# Mutating a minibinder against a DUF2505 family protein

The target was a DUF2505 family protein from Myxococcota, and the sequence used may represent just one of its domains.

Target sequence: MARPHLTKLAGGGDKRVACERSRSPVSPRAMRKPTATHEIDCDPKTFWSVFWDDDEFTRKFYLEGLEFKECEILERTETLRRIRLVPKLNLPKPVVKVLGDKFGYEDYATLDREKNELRWKMKPNTLADKLTMEGVIRIEAAGDGKCIRRDEVSIEAKIFGVGKLVESSTEDEVRSAWDKESAFINRYLKQRG

Starting minibinder, 63 residues: MNLEGLNLGLFKGKEPILEFLVKIAENYDPTPKQMRLIIEDALDGDPELTEVAADFFDRARKQ

The two are predicted to dock like this:
């Protein structure tokens, strides 16, 4: 989906230290569940009219904003969206070797406008049973023509030797993309028309 | 790569893992942080073995 850059100690960026108090068991491998929060210069209805309803925005965002190699919208209804994506891999050499230079995926997303919630999942073209990446975008009205975008993602890679590196590298890319997404949509909103 | 200075007794039964780690270090020149993540994953999170191997590969690193 997206490659955010880490904003400074933003309140929404704290990952596992405070939140994981579960008595629960699995200790050898901590799952990465990054979060981020961004302010958007539009109300929630306008946000979805651009982020979901505007196919030109979607293509420009991936191809220009994130510099992906390919972006093809396969399906978009009022509640379901499927996009075939080929990213520009900016990952450590051992990771690129495992994924291959033809890595791509489909983004499956569902939108619930009443909850202002978008849930998405990556379906990779390779290593599908070993790579899990899915997340949630929530939009909260903030008044004065603004909203707050909250992102959560889960990243797991069950690939011998490089799984933890893949997860760490993917988190870095996701955080960078989240920052780019928010900046891109705010610029697009100013340029409409 | 020369494994001199690594306590091979600690890694008995894990020789294929060591061979993998050597190939990574020699062919991909990972940073220390990247190498530690690879070592940790390859050794299934074993904290003692990870520390020993990470220290060894840090010392063995070429610039």
């Amino acid at each position: 989906m997206a490659r955010p850059h880490l904003t400074k100690l933003a309140g929404g960026g704290d990952k596992r230290v405070a939140c994981e108090r579960s008595r629960s068991p699995v200790s050898p491998r901590a799952m990465r569940k990054p979060t981020a929060t961004h302010e958007i210069d539009c109300d929630p209805k306008t946000f979805w009219s651009v982020f979901w309803d505007d196919d030109e925005f979607t293509r420009k965002f991936y191809l220009e904003g994130l510099e992906f190699k390919e972006c093809e919208i396969l399906e978009r209804t009022e509640t379901l969206r499927r996009i075939r994506l080929v990213p520009k891999l900016n990952l450590p050499k051992p990771v690129v070797k495992v994924l291959g230079d033809k890595f791509g995926y489909e983004d499956y997303a569902t939108l619930d406008r009443e909850k202002n919630e978008l849930r998405w999942k990556m379906k990779p073209n390779t290593l599908a049973d070993k790579l899990t990446m899915e997340g949630v975008i929530r939009i909260e009205a903030a008044g004065d023509g603004k909203c707050i975008r909250r992102d959560e993602v889960s990243i797991e890679a069950k690939i011998f030797g490089v799984g933890k590196l893949v997860e760490s590298s993917t988190e870095d890319e996701v955080r960078s993309a989240w920052d780019k997404e928010s900046a891109f949509i705010n610029r697009y909103l100013k340029q409409r028309g | 790569m020369n494994l001199e200075g690594l306590n091979l007794g600690l890694f008995k039964g894990k020789e294929p893992i060591l061979e993998f780690l050597v190939k990574i270090a020699e062919n991909y020149d990972p940073t220390p942080k990247q190498m530690r993540l690879i070592i940790e994953d390859a050794l299934d999170g074993d904290p003692e073995l990870t520390e020993v191997a990470a220290d060894f590969f840090d010392r063995a690193r070429k610039q």

The site on the target combined two neighbouring patches. One ran from the loop residue Pro92 into a helix bearing Lys93, Pro94 and Lys97. The other comprised a largely hydrophobic loop, Ile159 to Val162, and the following helix, with Gly163, Lys164, Leu165, Ser168 and Asp172. Loop residue Leu6 also belonged to the site.

The starting binder presented Phe20 and Tyr28 from its first helix, and Gln34, Leu37, Ile38, Glu40, Asp41 and Ala42 from its second. Each mutant was made from the best design so far, the baseline, and compared with it. All structures and binding outcomes here were predicted by computation, and none was measured.

## 1. Gln34→Phe

Our calculations indicated that Gln34→Phe strongly disfavored complex formation. Gln34, on the binder's second helix, had rested against target Pro92 and Leu165, and the mutant could not be placed reliably on the target. Although those neighbours are hydrophobic, a rigid ring may have been too bulky for the space that a flexible glutamine occupied.

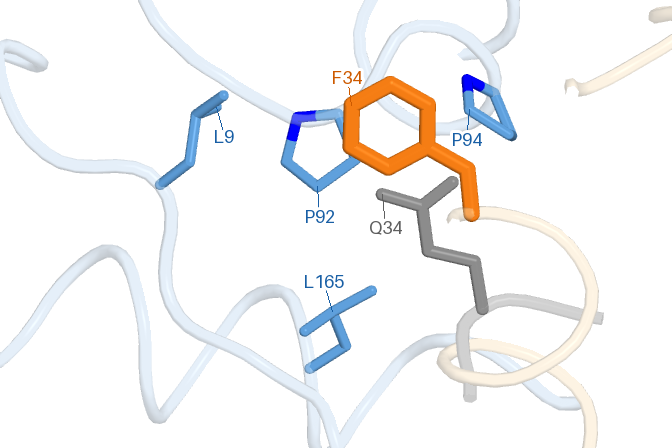
Gln34→Phe near target Pro92, Pro94 and Leu165, with the old side chain in gray, the new one in orange and target residues in blue. In every panel, a dashed line is a polar contact in that particular model; the text goes by what most predictions agree on, which may be fewer bonds.

## 2. Phe20→Asp

Checked in silico, Phe20→Asp looked like a major downgrade. Phe20, on the first helix, had lain against target Phe160 and Gly161, and without it no convincing complex emerged. Glycine leaves its backbone open to a flat ring, and aspartate probably sacrificed that fit while putting a charge beside a nonpolar surface.

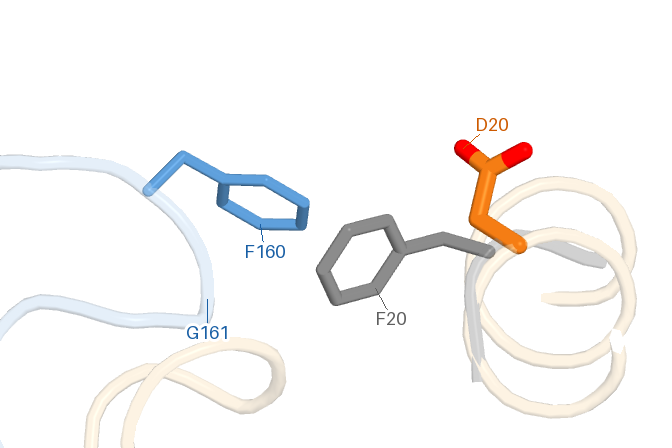
Phe20→Asp, laid onto the baseline pose, beside target Phe160 and Gly161.

## 3. Ala42→Glu

With Ala42→Glu, predicted binding came out far weaker than for the baseline. The methyl group of binder Ala42 had touched target Phe160, whereas the mutant's binding mode was uncertain. Glutamate brought both length and charge to what was likely a tight hydrophobic contact.

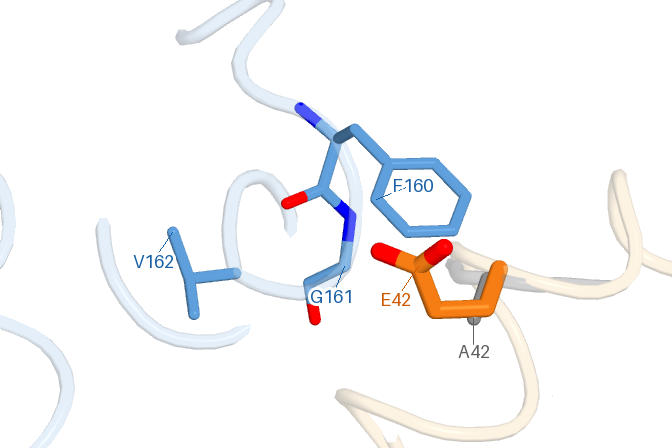
Ala42→Glu, superimposed on the baseline pose, with target Phe160, Gly161 and Val162.

## 4. Glu40→Gln and Ala42→Ile

The Glu40→Gln, Ala42→Ile mutant, set against the baseline, was a much weaker binder in the model. Binder Glu40 had leaned on target Lys164 and Ala42 on target Phe160, but the mutant found no dependable orientation. Crowding at position 42 would fit the glutamate result too, although losing a negative charge near the lysine could also have contributed.

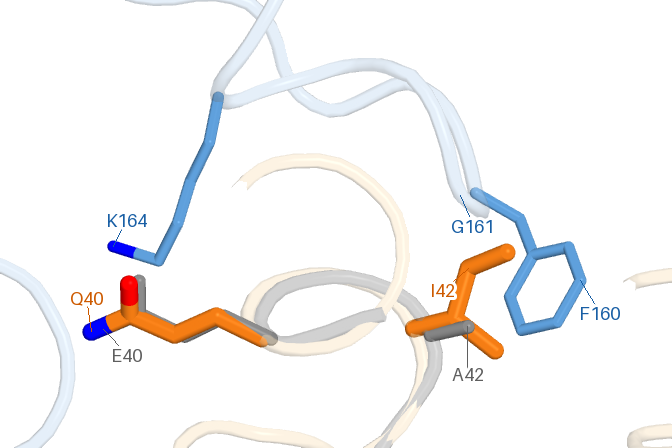
Glu40→Gln and Ala42→Ile, laid onto the baseline pose, near target Phe160, Gly161 and Lys164.

## 5. Gln34→Leu and Ile38→Ser

The calculations indicated that Gln34→Leu with Ile38→Ser heavily disfavored the complex. Both binder residues had met target Leu165, with Gln34 also reaching Pro92 and Ile38 reaching Pro94. No well-defined arrangement remained. Serine presumably left a hydrophobic space unfilled, and leucine may have fitted less well than glutamine, but their effects could not be separated.

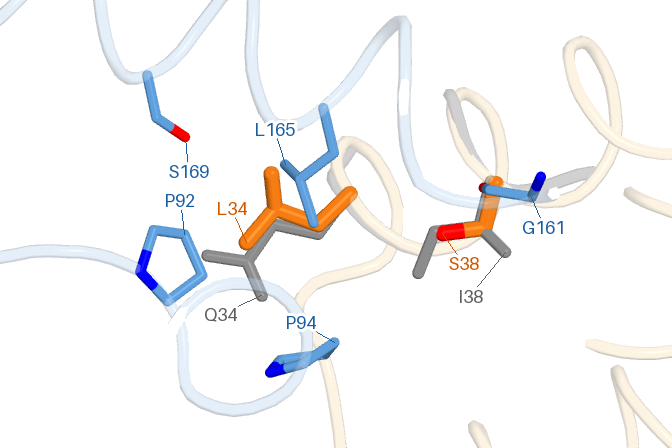
Gln34→Leu and Ile38→Ser, overlaid on the baseline pose, with target Pro92, Pro94 and Leu165.

## 6. Ile38→Tyr

In silico, Ile38→Tyr looked like a downgrade. The binder's isoleucine had sat between target Pro94 and Leu165, and the tyrosine mutant could not be positioned with confidence. This spot seemed better suited to a compact aliphatic side chain than to a long ring with a polar tip.

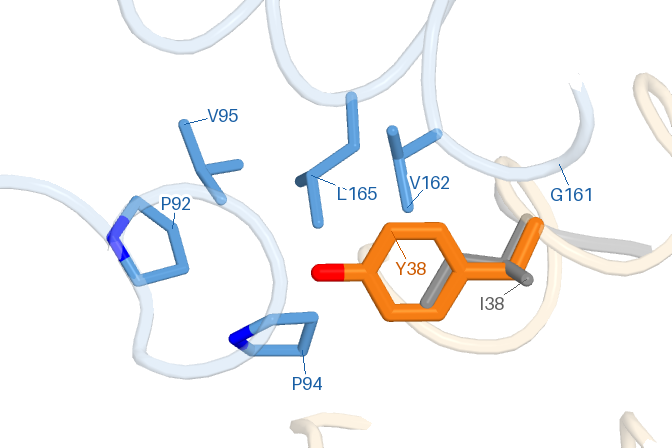
Ile38→Tyr, laid onto the baseline pose, among target Pro94, Gly161, Val162 and Leu165.

## 7. Lys23→Asp

With Lys23→Asp, computed binding came out stronger, and this mutant became the baseline. Lys23, on the first helix, had made no lasting contact, whereas aspartate formed a salt bridge with target Lys97. The binder shifted, bringing its Ile24 against target Pro94 and Lys97, while its Glu40 left target Lys164. Replacing a like charge with a complementary one plausibly drew this helix toward the target.

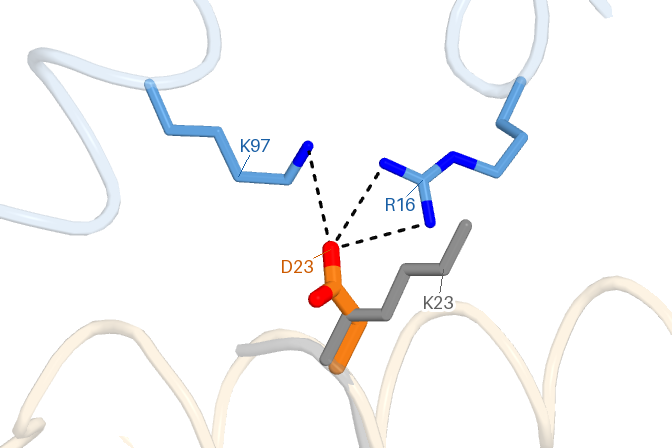
Lys23→Asp with target Arg16 and Lys97, the old binder laid onto the new pose.

## 8. Tyr28→Phe and Pro47→Glu

The Tyr28→Phe, Pro47→Glu mutant was predicted to bind far more weakly than the baseline. Binder Tyr28 had covered target Lys93, Pro94 and Lys97, and phenylalanine kept Pro94 and Lys97 but lost Lys93. Position 47, on the third helix, made no persistent contact with either side chain. As the pose moved, binder Ile24 lost target Lys97 and binder Glu40 regained target Lys164. This mutant alone could not assign the loss to either mutation.

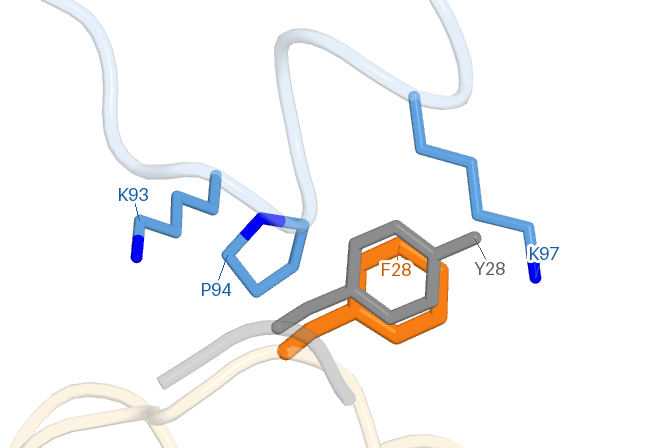
Tyr28→Phe in the double mutant, with target Lys93, Pro94 and Lys97.

## 9. Glu19→Ile

Our calculations indicated that Glu19→Ile disfavored complex formation. Neither side chain at this first-helix position held a stable contact with the target, although the pose shifted. The contacts did not explain the result, but a longer-range attraction to the target's basic residues may have been lost.

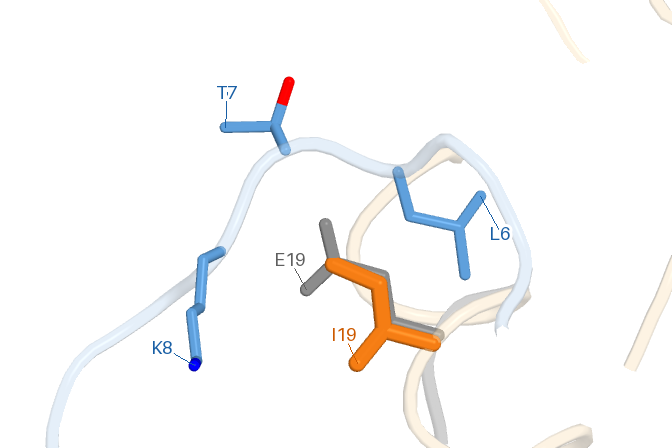
Glu19→Ile near target Leu6, Thr7 and Lys8, the old binder laid onto the new pose.

## 10. Pro47→Glu

Checked by itself in silico, Pro47→Glu looked like a downgrade. The position again stayed clear of the target, yet the binder moved, its Ile38 picking up target Gly161 and its Glu40 target Lys164. Added contacts thus did not guarantee a better prediction. Proline restricts the backbone, so the effect may have come through the binder's own shape.

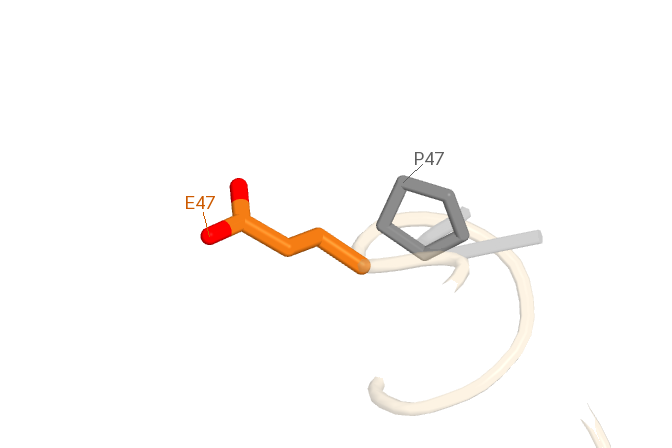
Pro47→Glu, with no target residue close enough to be drawn.

## 11. Tyr28→Phe

With Tyr28→Phe alone, predicted binding came out far weaker than for the baseline. The binder's ring still lay across target Lys93, Pro94 and Lys97, but the pose shifted and binder Ile24 lost target Lys97. Removing the hydroxyl was enough for a large loss in this background, which the modest change in contacts hardly explained.

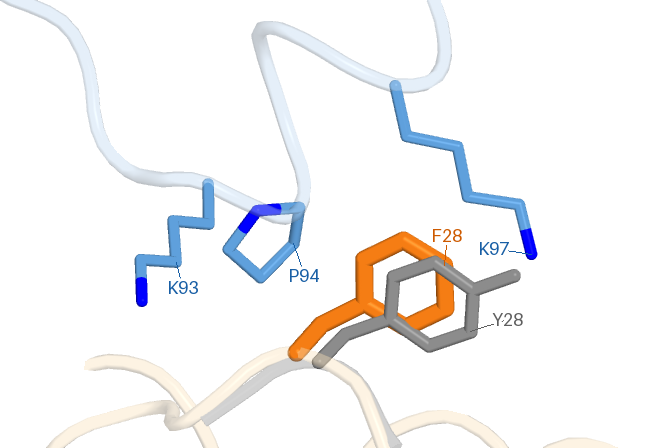
Tyr28→Phe against target Lys93, Pro94 and Lys97, the old binder laid onto the new pose.

## 12. Glu19→Lys and Asp23→Lys

The Glu19→Lys, Asp23→Lys mutant was a much weaker binder than the baseline in the calculations, and had no trustworthy pose. It gave up the carboxylate that had paired with target Lys97 and also reversed the charge at position 19, which had lacked a regular partner. Repulsion from a basic surface would fit the earlier results at both positions, though each mutation's share was unknown.

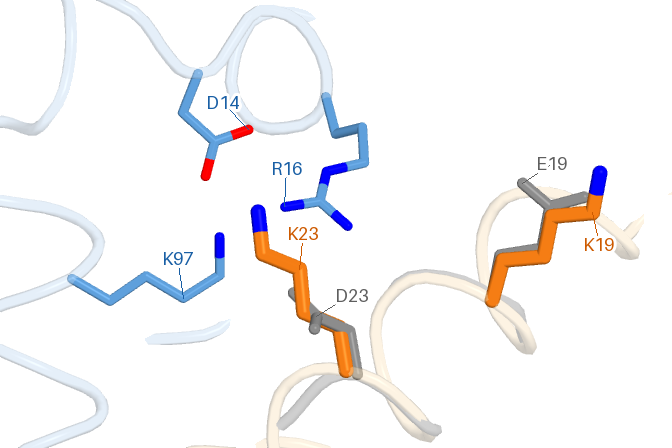
Glu19→Lys and Asp23→Lys, laid onto the baseline pose, near target Asp14, Arg16 and Lys97.

## 13. Ile24→Met

The calculations indicated that Ile24→Met favored complex formation, and it was carried forward alongside Asp23. Binder Ile24 had touched target Pro94 and Lys97, while methionine, in a shifted pose, kept only Lys97. The contacts did not account for the gain. An unbranched, flexible side chain may have settled more easily along the lysine's aliphatic stem.

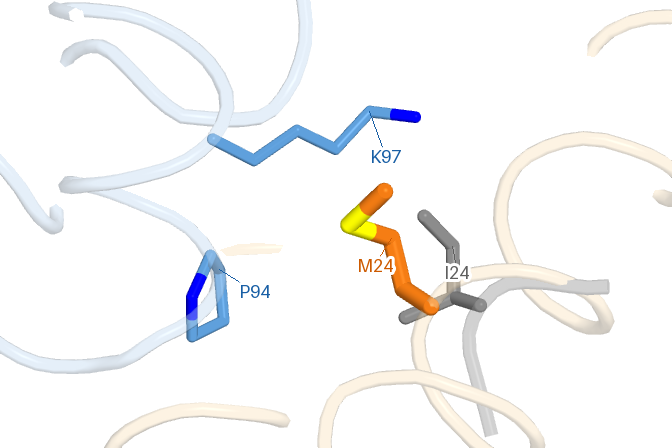
Ile24→Met beside target Pro94 and Lys97.

## 14. Asn27→Lys

In silico, Asn27→Lys looked like a wash, and the baseline was kept. Neither side chain at this first-helix position engaged the target consistently, but the interface rearranged. Binder Glu40 gained target Lys164, and binder Asp41 gained target Gly163 while losing its salt bridge to target Arg29. Binder Met24 and Ile38 lost target Lys97 and Pro94, respectively. These changes may have roughly cancelled.

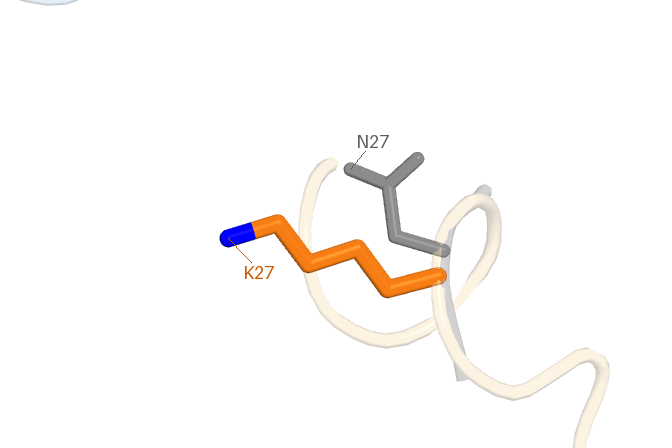
Asn27→Lys, the old binder laid onto the new pose, with no target residue near enough to be drawn.

## 15. Val52→Thr

With Val52→Thr, modelled binding came out about equal to the baseline, which stayed in place. This third-helix position had no enduring target contact before or after, though the pose moved. Threonine closely matches valine in shape, which may be why it was tolerated.

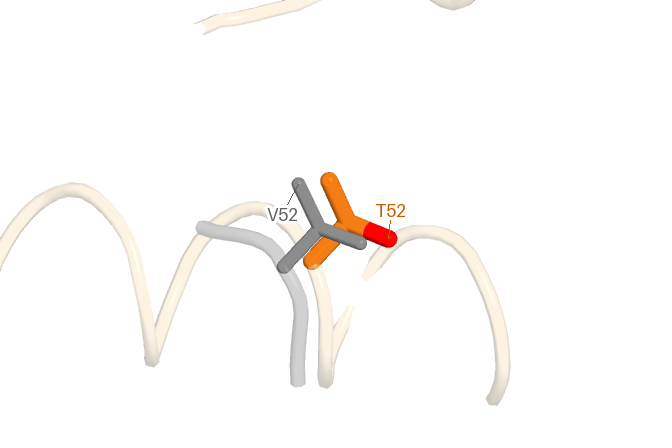
Val52→Thr, with no target residue within drawing range.

## 16. Asn27→Lys and Tyr28→Phe

The Asn27→Lys, Tyr28→Phe mutant was a stronger predicted binder and became the baseline. Binder Phe28 kept the contacts with target Lys93, Pro94 and Lys97, but not the hydrogen bond that Tyr28 had been making to Lys97. Binder Lys27 had no regular partner. As with Asn27→Lys alone, the pose shifted, and binder Met24, Ile38 and Asp41 parted from target Lys97, Pro94 and Arg29, respectively.

The contacts did not explain the improvement. Lys27 alone had been neutral, and Phe28 had been very costly before Met24 and Lys27 were present. The value of the hydroxyl therefore appeared to depend on its neighbours.

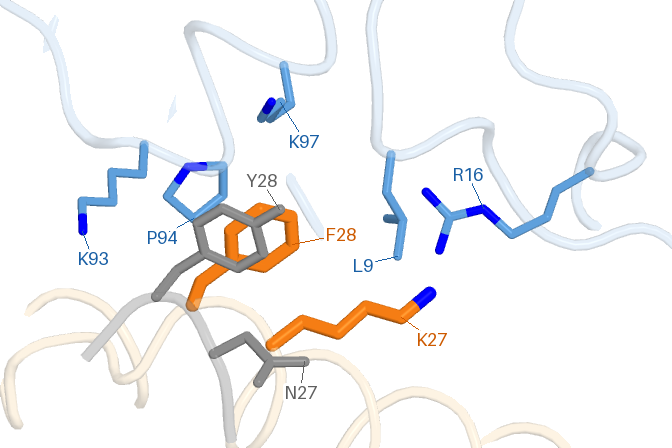
Asn27→Lys and Tyr28→Phe, with target Arg16, Lys93, Pro94 and Lys97.

## 17. Ile38→His

Our calculations indicated that Ile38→His disfavored complex formation. Binder Ile38 had by then touched only target Leu165. Histidine kept that contact, added target Pro94 and Val162, and hydrogen-bonded to the target backbone at Gly161, while the shifted pose returned binder Glu40 to target Lys164. Burying a polar ring among hydrophobic residues probably cost more than these contacts repaid.

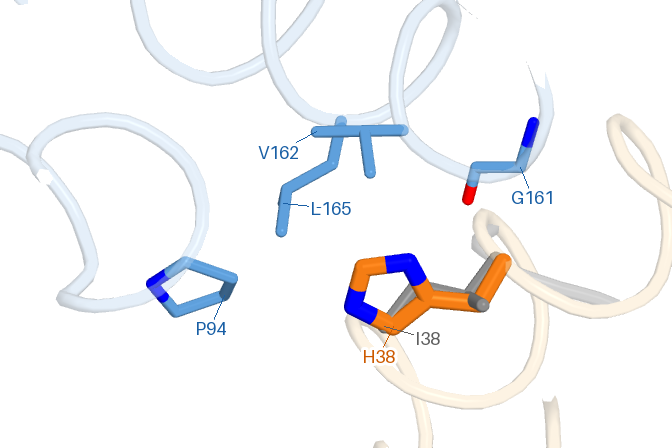
Ile38→His among target Pro94, Gly161, Val162 and Leu165, the old binder laid onto the new pose.

## The final design

The best design was mutant 16, carrying Lys23→Asp, Ile24→Met, Asn27→Lys and Tyr28→Phe. It was predicted to bind far better than the starting design, with a confidently modelled interface.

Final sequence: MNLEGLNLGLFKGKEPILEFLVDMAEKFDPTPKQMRLIIEDALDGDPELTEVAADFFDRARKQ

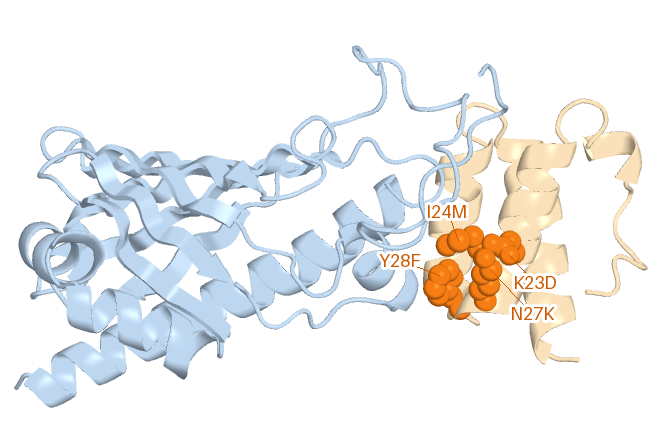
The final complex, with the target in pale blue, the binder in pale orange and side chains that differ from the start as orange spheres.

## What this target wants from a binder

The predictions favored a closely fitted, mostly nonpolar interface. At the target's Phe160 loop, they favored an aromatic ring at binder position 20 and a small side chain at 42. Around target Leu165, they favored glutamine at binder position 34 and a compact aliphatic residue at 38. Binder Leu37 lay against target Lys164 and Leu165, and binder Asp41 hydrogen-bonded to the target backbone at Gly161 and Lys164, though neither was tested by mutation.

At the target's Lys93–Lys97 patch, the models favored a flexible methionine at binder position 24, which finally rested on target Pro94, and an aromatic ring at 28. Phenylalanine there was favored only alongside Met24 and Lys27. Acidic residues were preferred at binder positions 19 and 23, although the Asp23 salt bridge was not among the final design's persistent contacts.

The predictions argued against charge at binder positions 20 and 42, rings at 34 and 38, and lysines at 19 and 23, and for keeping Pro47 despite its lack of target contacts. Extra contacts alone were a poor guide to predicted binding, and a mutation's effect could reverse once its neighbours changed.